Side-chain swaps in a minibinder for protein-glutamate methylesterase

The surface of protein-glutamate methylesterase that this binder covers combines several polar loops, a glycine-rich helix start, and a patch of leucine and isoleucine bordered by charged residues. The 64-residue minibinder lies across it with two helices.

Target sequence: MSQFHIVAIGTSAGGLKALSELLSGLPSDLPVPILIVQHLDPRHKSLMAEILQRHCKMKVKEGVHEETIQPSTVYIAPPNKHMLVVQGKINLTSTAFVHFTRPSIDLMFESVAADFGDKAIGIILTGTGIDGSMGIKAIKERGGTTIAQDEETSEHSGMPKAAIATGAVDFILPLQDIAQAIITLFRRDQEE

Starting binder: SEREMFEKGLKEHKEFYAKLKEYVEKLKKMRDAGEPELQEEIEYNEDMLAVIMERIEFIEIILA

Structure prediction before any mutation:
Amino acid sequence: MSQFHIVAIGTSAGGLKALSELLSGLPSDLPVPILIVQHLDPRHKSLMAEILQRHCKMKVKEGVHEETIQPSTVYIAPPNKHMLVVQGKINLTSTAFVHFTRPSIDLMFESVAADFGDKAIGIILTGTGIDGSMGIKAIKERGGTTIAQDEETSEHSGMPKAAIATGAVDFILPLQDIAQAIITLFRRDQEE
Amino acid sequence: SEREMFEKGLKEHKEFYAKLKEYVEKLKKMRDAGEPELQEEIEYNEDMLAVIMERIEFIEIILA
């Protein structure tokens, strides 16, 4: 159980391209669950899981309430729900909007920090606004590892820059290096 | 079928994009007329327009 790691990723504008590149760099058998919040329009099927599956060797699915998260599986937050992890299970809630958004990156990251502590990797990619900045701090405060996409590769740098400005980001990386950073961090932690 | 799913999705995304764009224009007029507090909502919805447009572009490539 303590060997189990989780990757949590937050993004908005430009995120589909960024996620497609990141996920295409991951092996099919990377033994971690990946939780993703992209800001979504609230009223329609997003098709995010279906689109991203075309670029990812791991299984990509929309999160289902009370589902136990599995290794080598990518979970996409559905529209109009906050996606949290509680005791290793997806918890979908319809509580108030955060920063005008549901799903919120902050809420997902805060739940990951609480549930996984120093076994969490939190990642902010391209986007606008400040959602995710409090969540990245929460992950860092619980001993997790934090990554932000660098400005040069970010289509929209506002969200990464807001996260970096908290002082809680461990690694600022170009997009093309983030998949390998995840793999390397997982291997290093397993060796310890 | 998968193609039918993406064709339906494309139509729905384009319709919502047009409605959201019109709504954002309305918010901007209200902000300029004396509601500066709407600026954060405008910025969020402009982010959403960019998100939806990117998704439309991916779906168009899939269907091409």
């Amino acid at each position: 159980m303590s060997q189990f790691h989780i990757v949590a990723i937050g993004t908005s504008a430009g995120g589909l391209k960024a996620l497609s590149e990141l996920l295409s760099g991951l092996p099919s058998d990377l033994p971690v669950p990946i939780l993703i919040v992209q800001h979504l329009d609230p009223r329609h099927k997003s098709l995010m899981a279906e689109i991203l599956q075309r670029h990812c060797k791991m299984k990509v699915k929309e999160g289902v309430h009370e589902e136990t998260i599995q290794p080598s599986t990518v979970y996409i937050a559905p529209p109009n729900k906050h996606m949290l992890v509680v005791q290793g299970k997806i918890n979908l809630t319809s509580t108030a909007f955060v920063h005008f958004t549901r799903p919120s990156i902050d809420l997902m990251f805060e739940s990951v920090a609480a549930d996984f502590g120093d076994k969490a990797i939190g990642i902010i990619l391209t986007g606008t606004g400040i959602d995710g900045s409090m969540g990245i701090k929460a992950i860092k405060e619980r001993g997790g590892t934090t990554i932000a996409q660098d400005e040069e590769t970010s289509e929209h740098s506002g969200m990464p820059k807001a996260a970096i400005a908290t002082g809680a980001v461990d690694f600022i990386l170009p997009l093309q290096d983030i998949a390998q950073a995840i793999i390397t961090l997982f291997r290093r932690d397993q060796e310890e | 079928s998968e193609r039918e799913m993406f064709e339906k999705g494309l139509k729905e995304h384009k319709e919502f994009y047009a409605k959201l764009k019109e709504y954002v224009e309305k918010l901007k007029k209200m902000r300029d007329a004396g509601e500066p507090e709407l600026q954060e909502e405008i910025e969020y919805n402009e982010d959403m327009l960019a998100v939806i447009m990117e998704r439309i572009e991916f779906i168009e490539i899939i269907l091409a």

Nothing here is measured in an assay: the structures and all effects on binding are a model's predictions. Each candidate is compared with the parent sequence, the best design up to that point. Residues belong to the binder unless introduced as the target's.

1. Problem: What does E54K+R55F do in helix 2? Solution: The candidate is expected to be a much weaker binder. In the parent sequence, E54 hydrogen-bonds to the backbone of target G14, G15, L16 and K17, while R55 forms a salt bridge with target D41. The candidate cannot be placed reliably, so losing these anchors is only a plausible explanation.

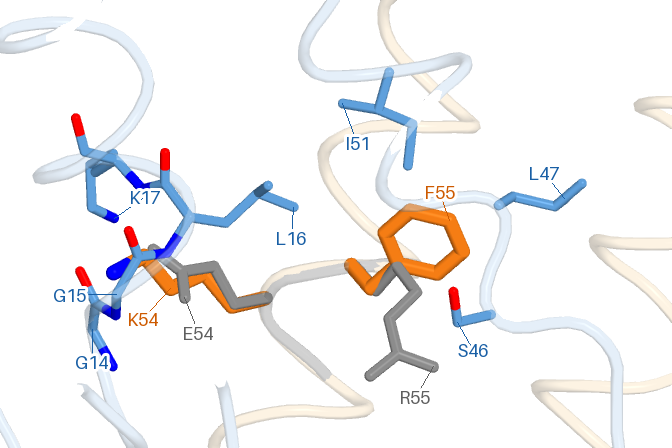
E54K+R55F overlaid on the parent's pose near target G14 to K17 and S46, with old side chains gray, new ones orange and target residues blue. The close-ups each come from a single predicted structure, whose polar contacts are dashed; some don't hold up in repeat predictions, and the text doesn't count them.

2. Problem: How does E12S+V51H fare, with one swap per helix? Solution: The modelled interaction gets much weaker, and no dependable pose emerges. E12 originally just grazes target H44, and V51 rests against target S12. Histidine may crowd that loop, but the two swaps are not separated.

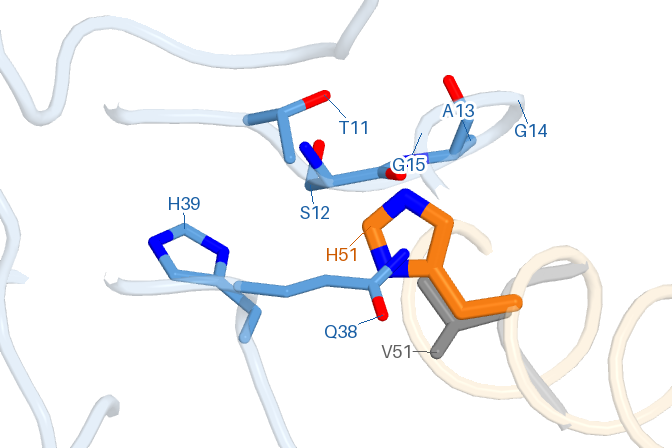
V51H overlaid on the parent's pose near target S12 and H39.

3. Problem: What follows from M5W+V51A? Solution: Predicted binding falls sharply, leaving the pose uncertain. In the parent sequence, M5 of helix 1 lies against target L47 and E50. Tryptophan could be too bulky there, or alanine too short to reach target S12.

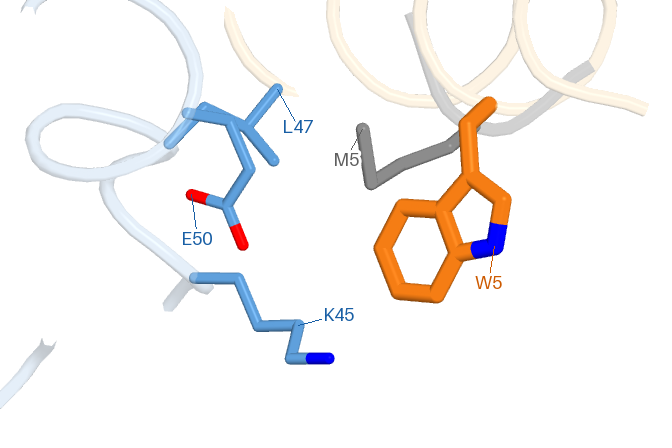
M5W overlaid on the parent's pose near target L47 and E50.

4. Problem: What if E41R+D47N replaces two acids in helix 2? Solution: A weaker binder is expected. R41 gives up the contact E41 makes with target F100. N47 keeps hydrogen bonds to target S12 and T128 but loses those to target H39 and the target A13 backbone. Either swap could be responsible.

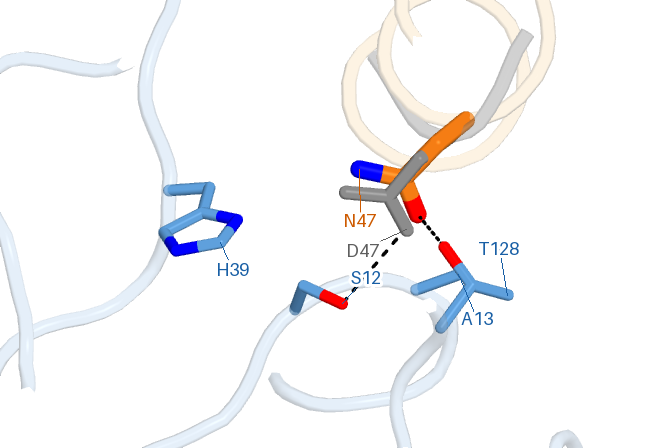
D47N beside target S12, A13, H39 and T128.

5. Problem: How do two tyrosines, I52Y+F58Y, affect helix 2? Solution: The modelled interaction weakens. Y52 meets target D41 and H44, and Y58 trades contact with target K17 for hydrogen bonds to target R54 and H55. However, D47 loses its bond to target H39, and R55 loses target D41 and I51. These losses may outweigh the additions.

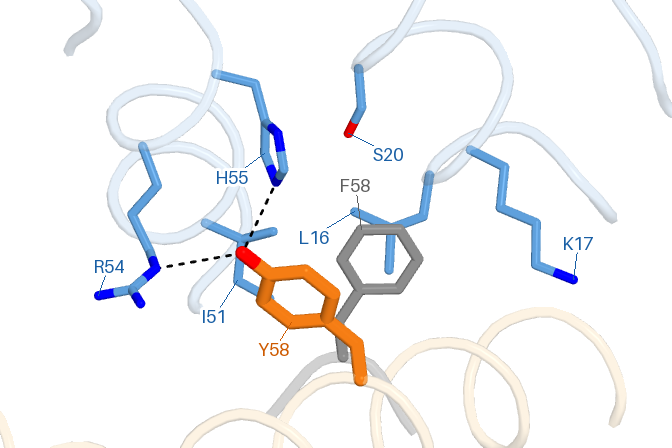
F58Y among target L16, I51, R54 and H55.

6. Problem: What does the charge reversal R55E do? Solution: This candidate is expected to be a stronger binder and becomes the parent sequence. The salt bridge to target D41 disappears, but E55 still lies against target L16, S46 and I51, and hydrogen-bonds to target S46 and the target L47 backbone. A carboxylate can accept bonds from hydroxyls and backbone NH groups, which probably suits this loop. Elsewhere, H13 and E40 gain bonds to target H44 and H99, respectively, though D47 loses target H39.

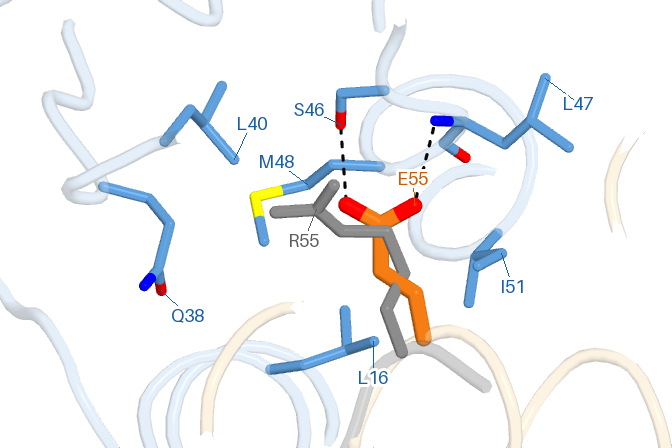
R55E beside target L16, S46, L47 and I51.

7. Problem: What happens with M48R+E55K? Solution: The modelled interaction gets far weaker, and the binder shifts. M48 fits against target H39, L40 and D41, whereas R48 brings positive charge near target R43. K55 lacks the bond to the target L47 backbone. Repulsion and the missing acceptor may both contribute.

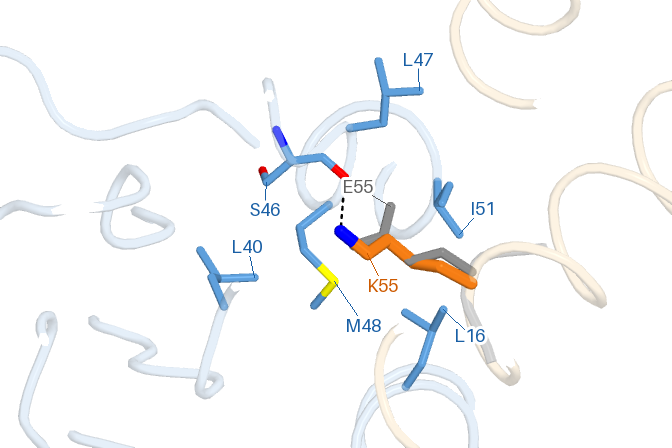
E55K beside target L16, S46, M48 and I51.

8. Problem: How does N45W+M48T compare? Solution: It is predicted to bind more weakly. N45 hydrogen-bonds to target R43, which tryptophan only brushes. The shorter T48 retains target D41 but no longer reaches target H39 or L40, suggesting a looser hold on this loop.

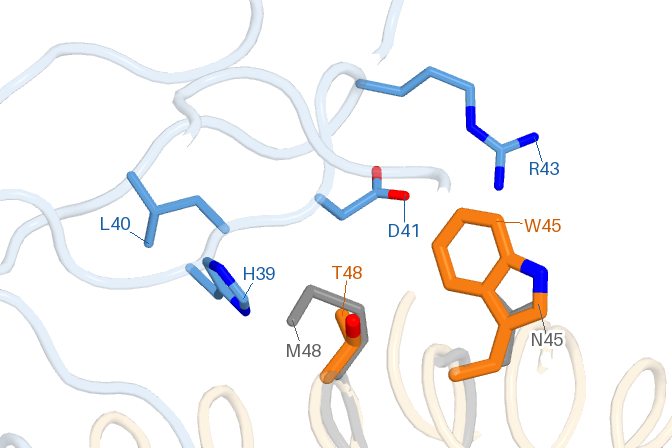
N45W+M48T facing target H39, L40, D41 and R43.

9. Problem: What is the effect of Y44D+E54Y? Solution: Modelled binding weakens. D44 loses the ring's contacts with target F100 and T101. Y54 hydrogen-bonds to target E155, but glutamate's bonds to the backbone of target G14 to K17 are gone. The new bond apparently cannot cover the combined losses.

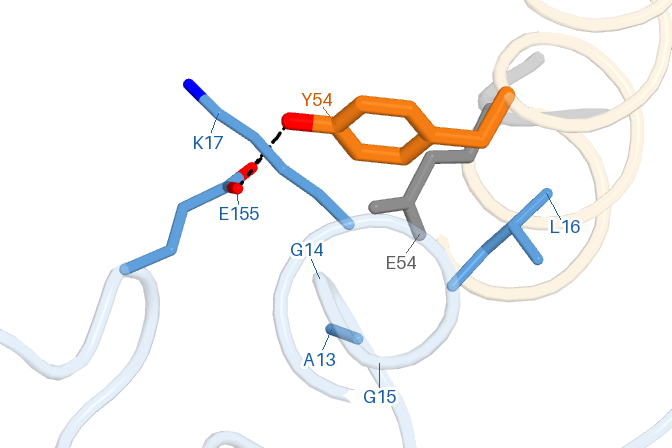
E54Y near target G14 to K17 and E155.

10. Problem: Where does F16M+E41D lead? Solution: The expected result is a weaker binder. F16 in helix 1 spans target D41, R43 and H44, while methionine keeps only the last. The shortened acid at position 41 loses target F100. Reduced coverage of both loops is a likely cause.

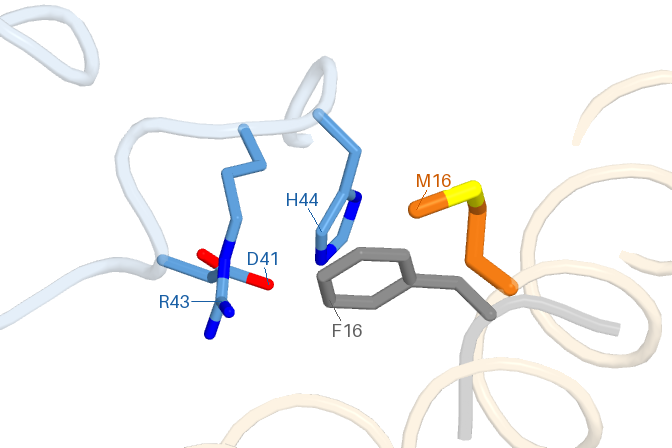
F16M against target D41, R43 and H44.

11. Problem: What does I59L do near the end of helix 2? Solution: Predicted binding is about the same, and the parent sequence keeps I59. Leucine preserves contact with target I51 and adds target L47, which F6 meanwhile loses. The hydrophobic gain and loss may cancel.

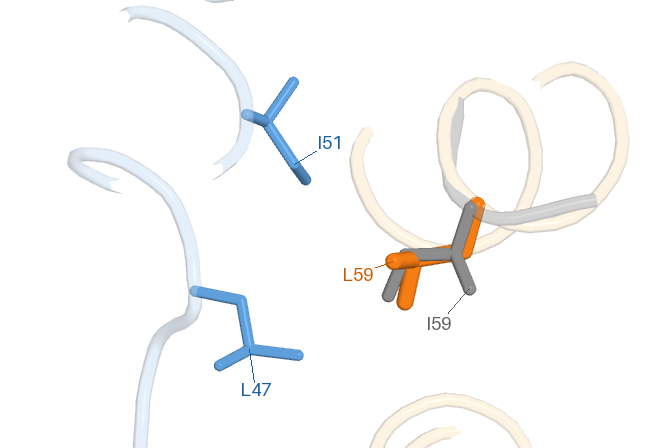
I59L beside target L47 and I51.

12. Problem: How does E2Q fare at the start of helix 1? Solution: The modelled interaction is essentially unchanged, so E2 stays. Its salt bridge with target R54 becomes a hydrogen bond in the candidate, suggesting that the charge is dispensable.

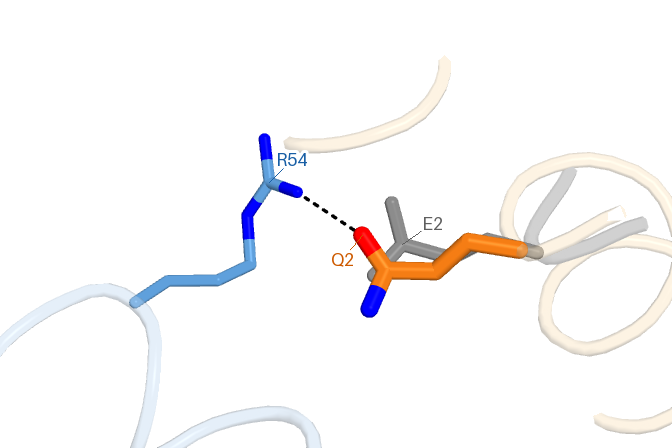
E2Q facing target R54.

13. Problem: What comes of M48L+E55W? Solution: A much weaker binder is predicted. Of methionine's partners, L48 retains only target D41. W55 touches target L16, S46 and L47 without glutamate's hydrogen bonds. Bulk seems a poor substitute for those bonds, although the loss at position 48 may matter too.

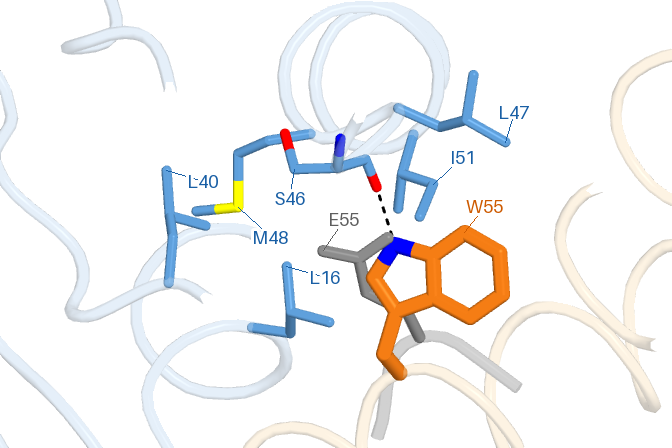
E55W among target L16, S46 and L47.

14. Problem: What if F16M+E54F is applied? Solution: The modelled interaction weakens greatly. M16 again keeps only target H44. F54 sits against target G14, L16 and E155, but its ring cannot replace the backbone hydrogen bonds. That probably explains why the drop exceeds that of candidate 10, which shares F16M.

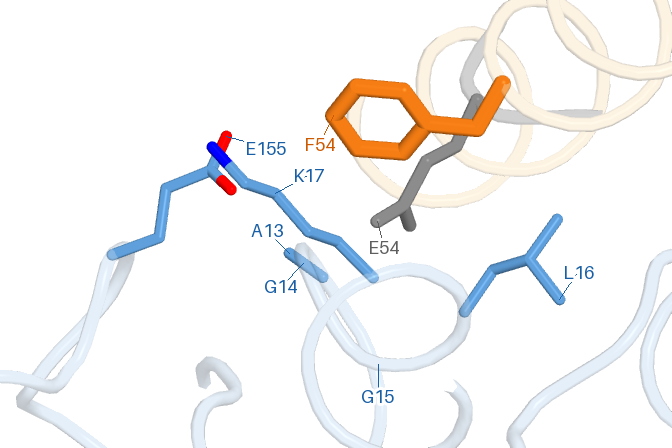
E54F near target G14, L16 and E155.

15. Problem: What does shortening an acid with E2D do? Solution: Expected binding stays level, and the swap is not kept. D2 has no lasting contact with the target, again suggesting that the salt bridge to target R54 contributes little.

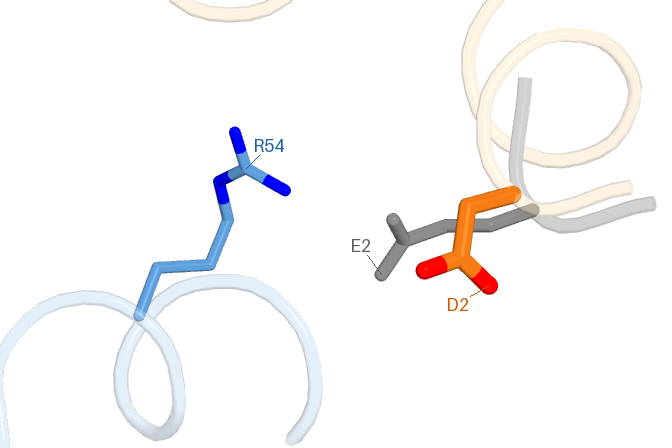
E2D near target R54.

16. Problem: How does Y44F+D47E perform? Solution: The modelled interaction gets stronger, and both swaps enter the parent sequence. F44 stays against target F100 and T101, despite losing tyrosine's hydrogen bond to the target F100 backbone. The longer E47 bonds to target S12 and H39, where D47 bonds to target S12, T128 and A13. These contacts alone do not show which swap helps.

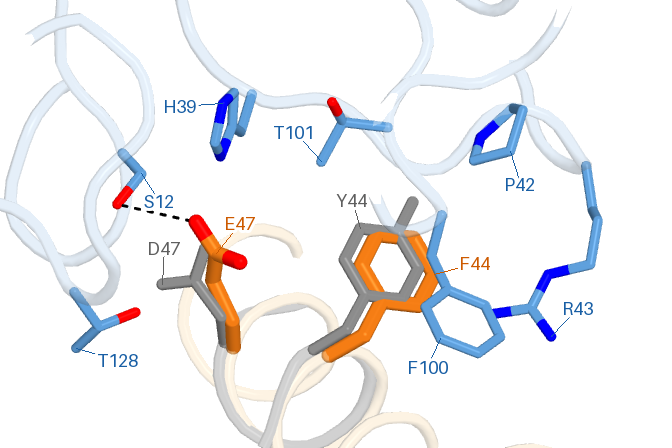
Y44F+D47E with target S12, H39, F100 and T101.

17. Problem: What happens when E47D restores aspartate? Solution: Predicted binding holds about steady, and E47 stays. D47 bonds to target T128 instead of target S12 and H39, so either acid seems to find a partner. This points to Y44F as the main source of the previous gain, perhaps because phenylalanine has no hydroxyl to strip of water.

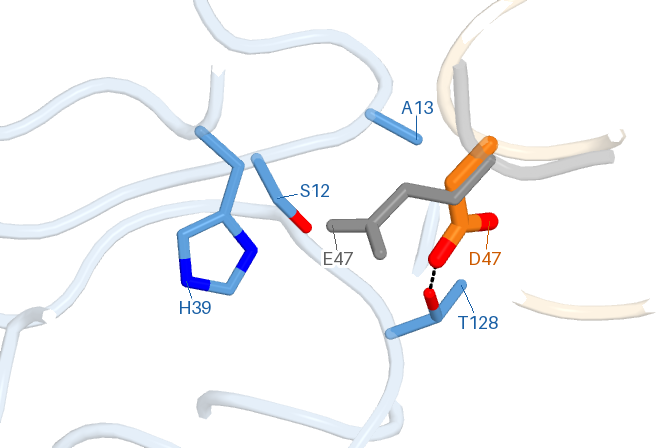
E47D among target S12, H39 and T128.

18. Problem: What does E54K do alone? Solution: The candidate is expected to be a far weaker binder and has no reliable pose. E54 bonds to the backbone of target G14 to K17 and now also forms a salt bridge with target K17. The exposed NH groups at a helix start favor an anion, so lysine is probably mismatched, even with the acidic target E155 nearby.

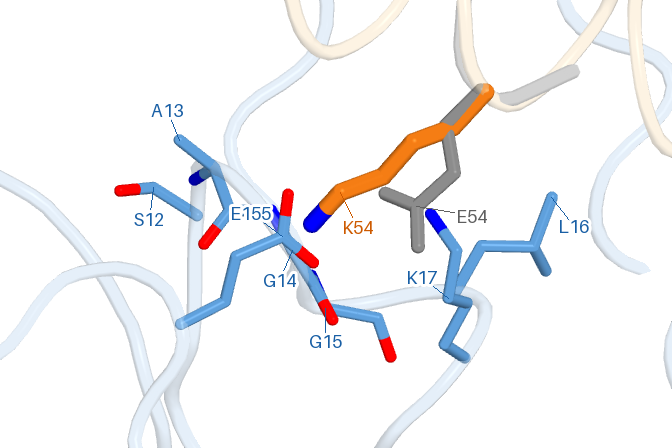
E54K overlaid on the parent's pose near target G14 to K17 and E155.

The best design carries Y44F+D47E+R55E and is expected to be a much stronger binder than the starting one, with a confidently predicted interface.

Final binder: SEREMFEKGLKEHKEFYAKLKEYVEKLKKMRDAGEPELQEEIEFNEEMLAVIMEEIEFIEIILA

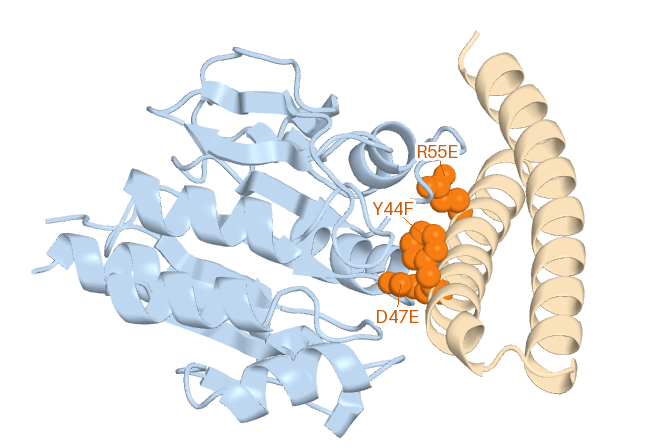
The final complex, with the target pale blue, the binder pale orange, and F44, E47 and E55 as orange spheres.

The predictions favor two glutamates that accept hydrogen bonds from the target's backbone: E54 at the helix start around target G14 to K17, and E55 at target S46 and L47. Position 47 takes either acid. Position 44 favors phenylalanine against target F100 and T101.

Around these, the modelled interface appears to benefit from methionine at 48 and phenylalanine at 16 on the loop from target H39 to H44, and from phenylalanine at 58 against target L16 and I51, although that evidence comes from paired swaps. Position 2 tolerates glutamine or aspartate, and position 59 tolerates leucine. The predictions argue most directly against lysine at 54, and more broadly against positive or aromatic side chains at 54 and 55, or added bulk that comes at the cost of existing hydrogen bonds.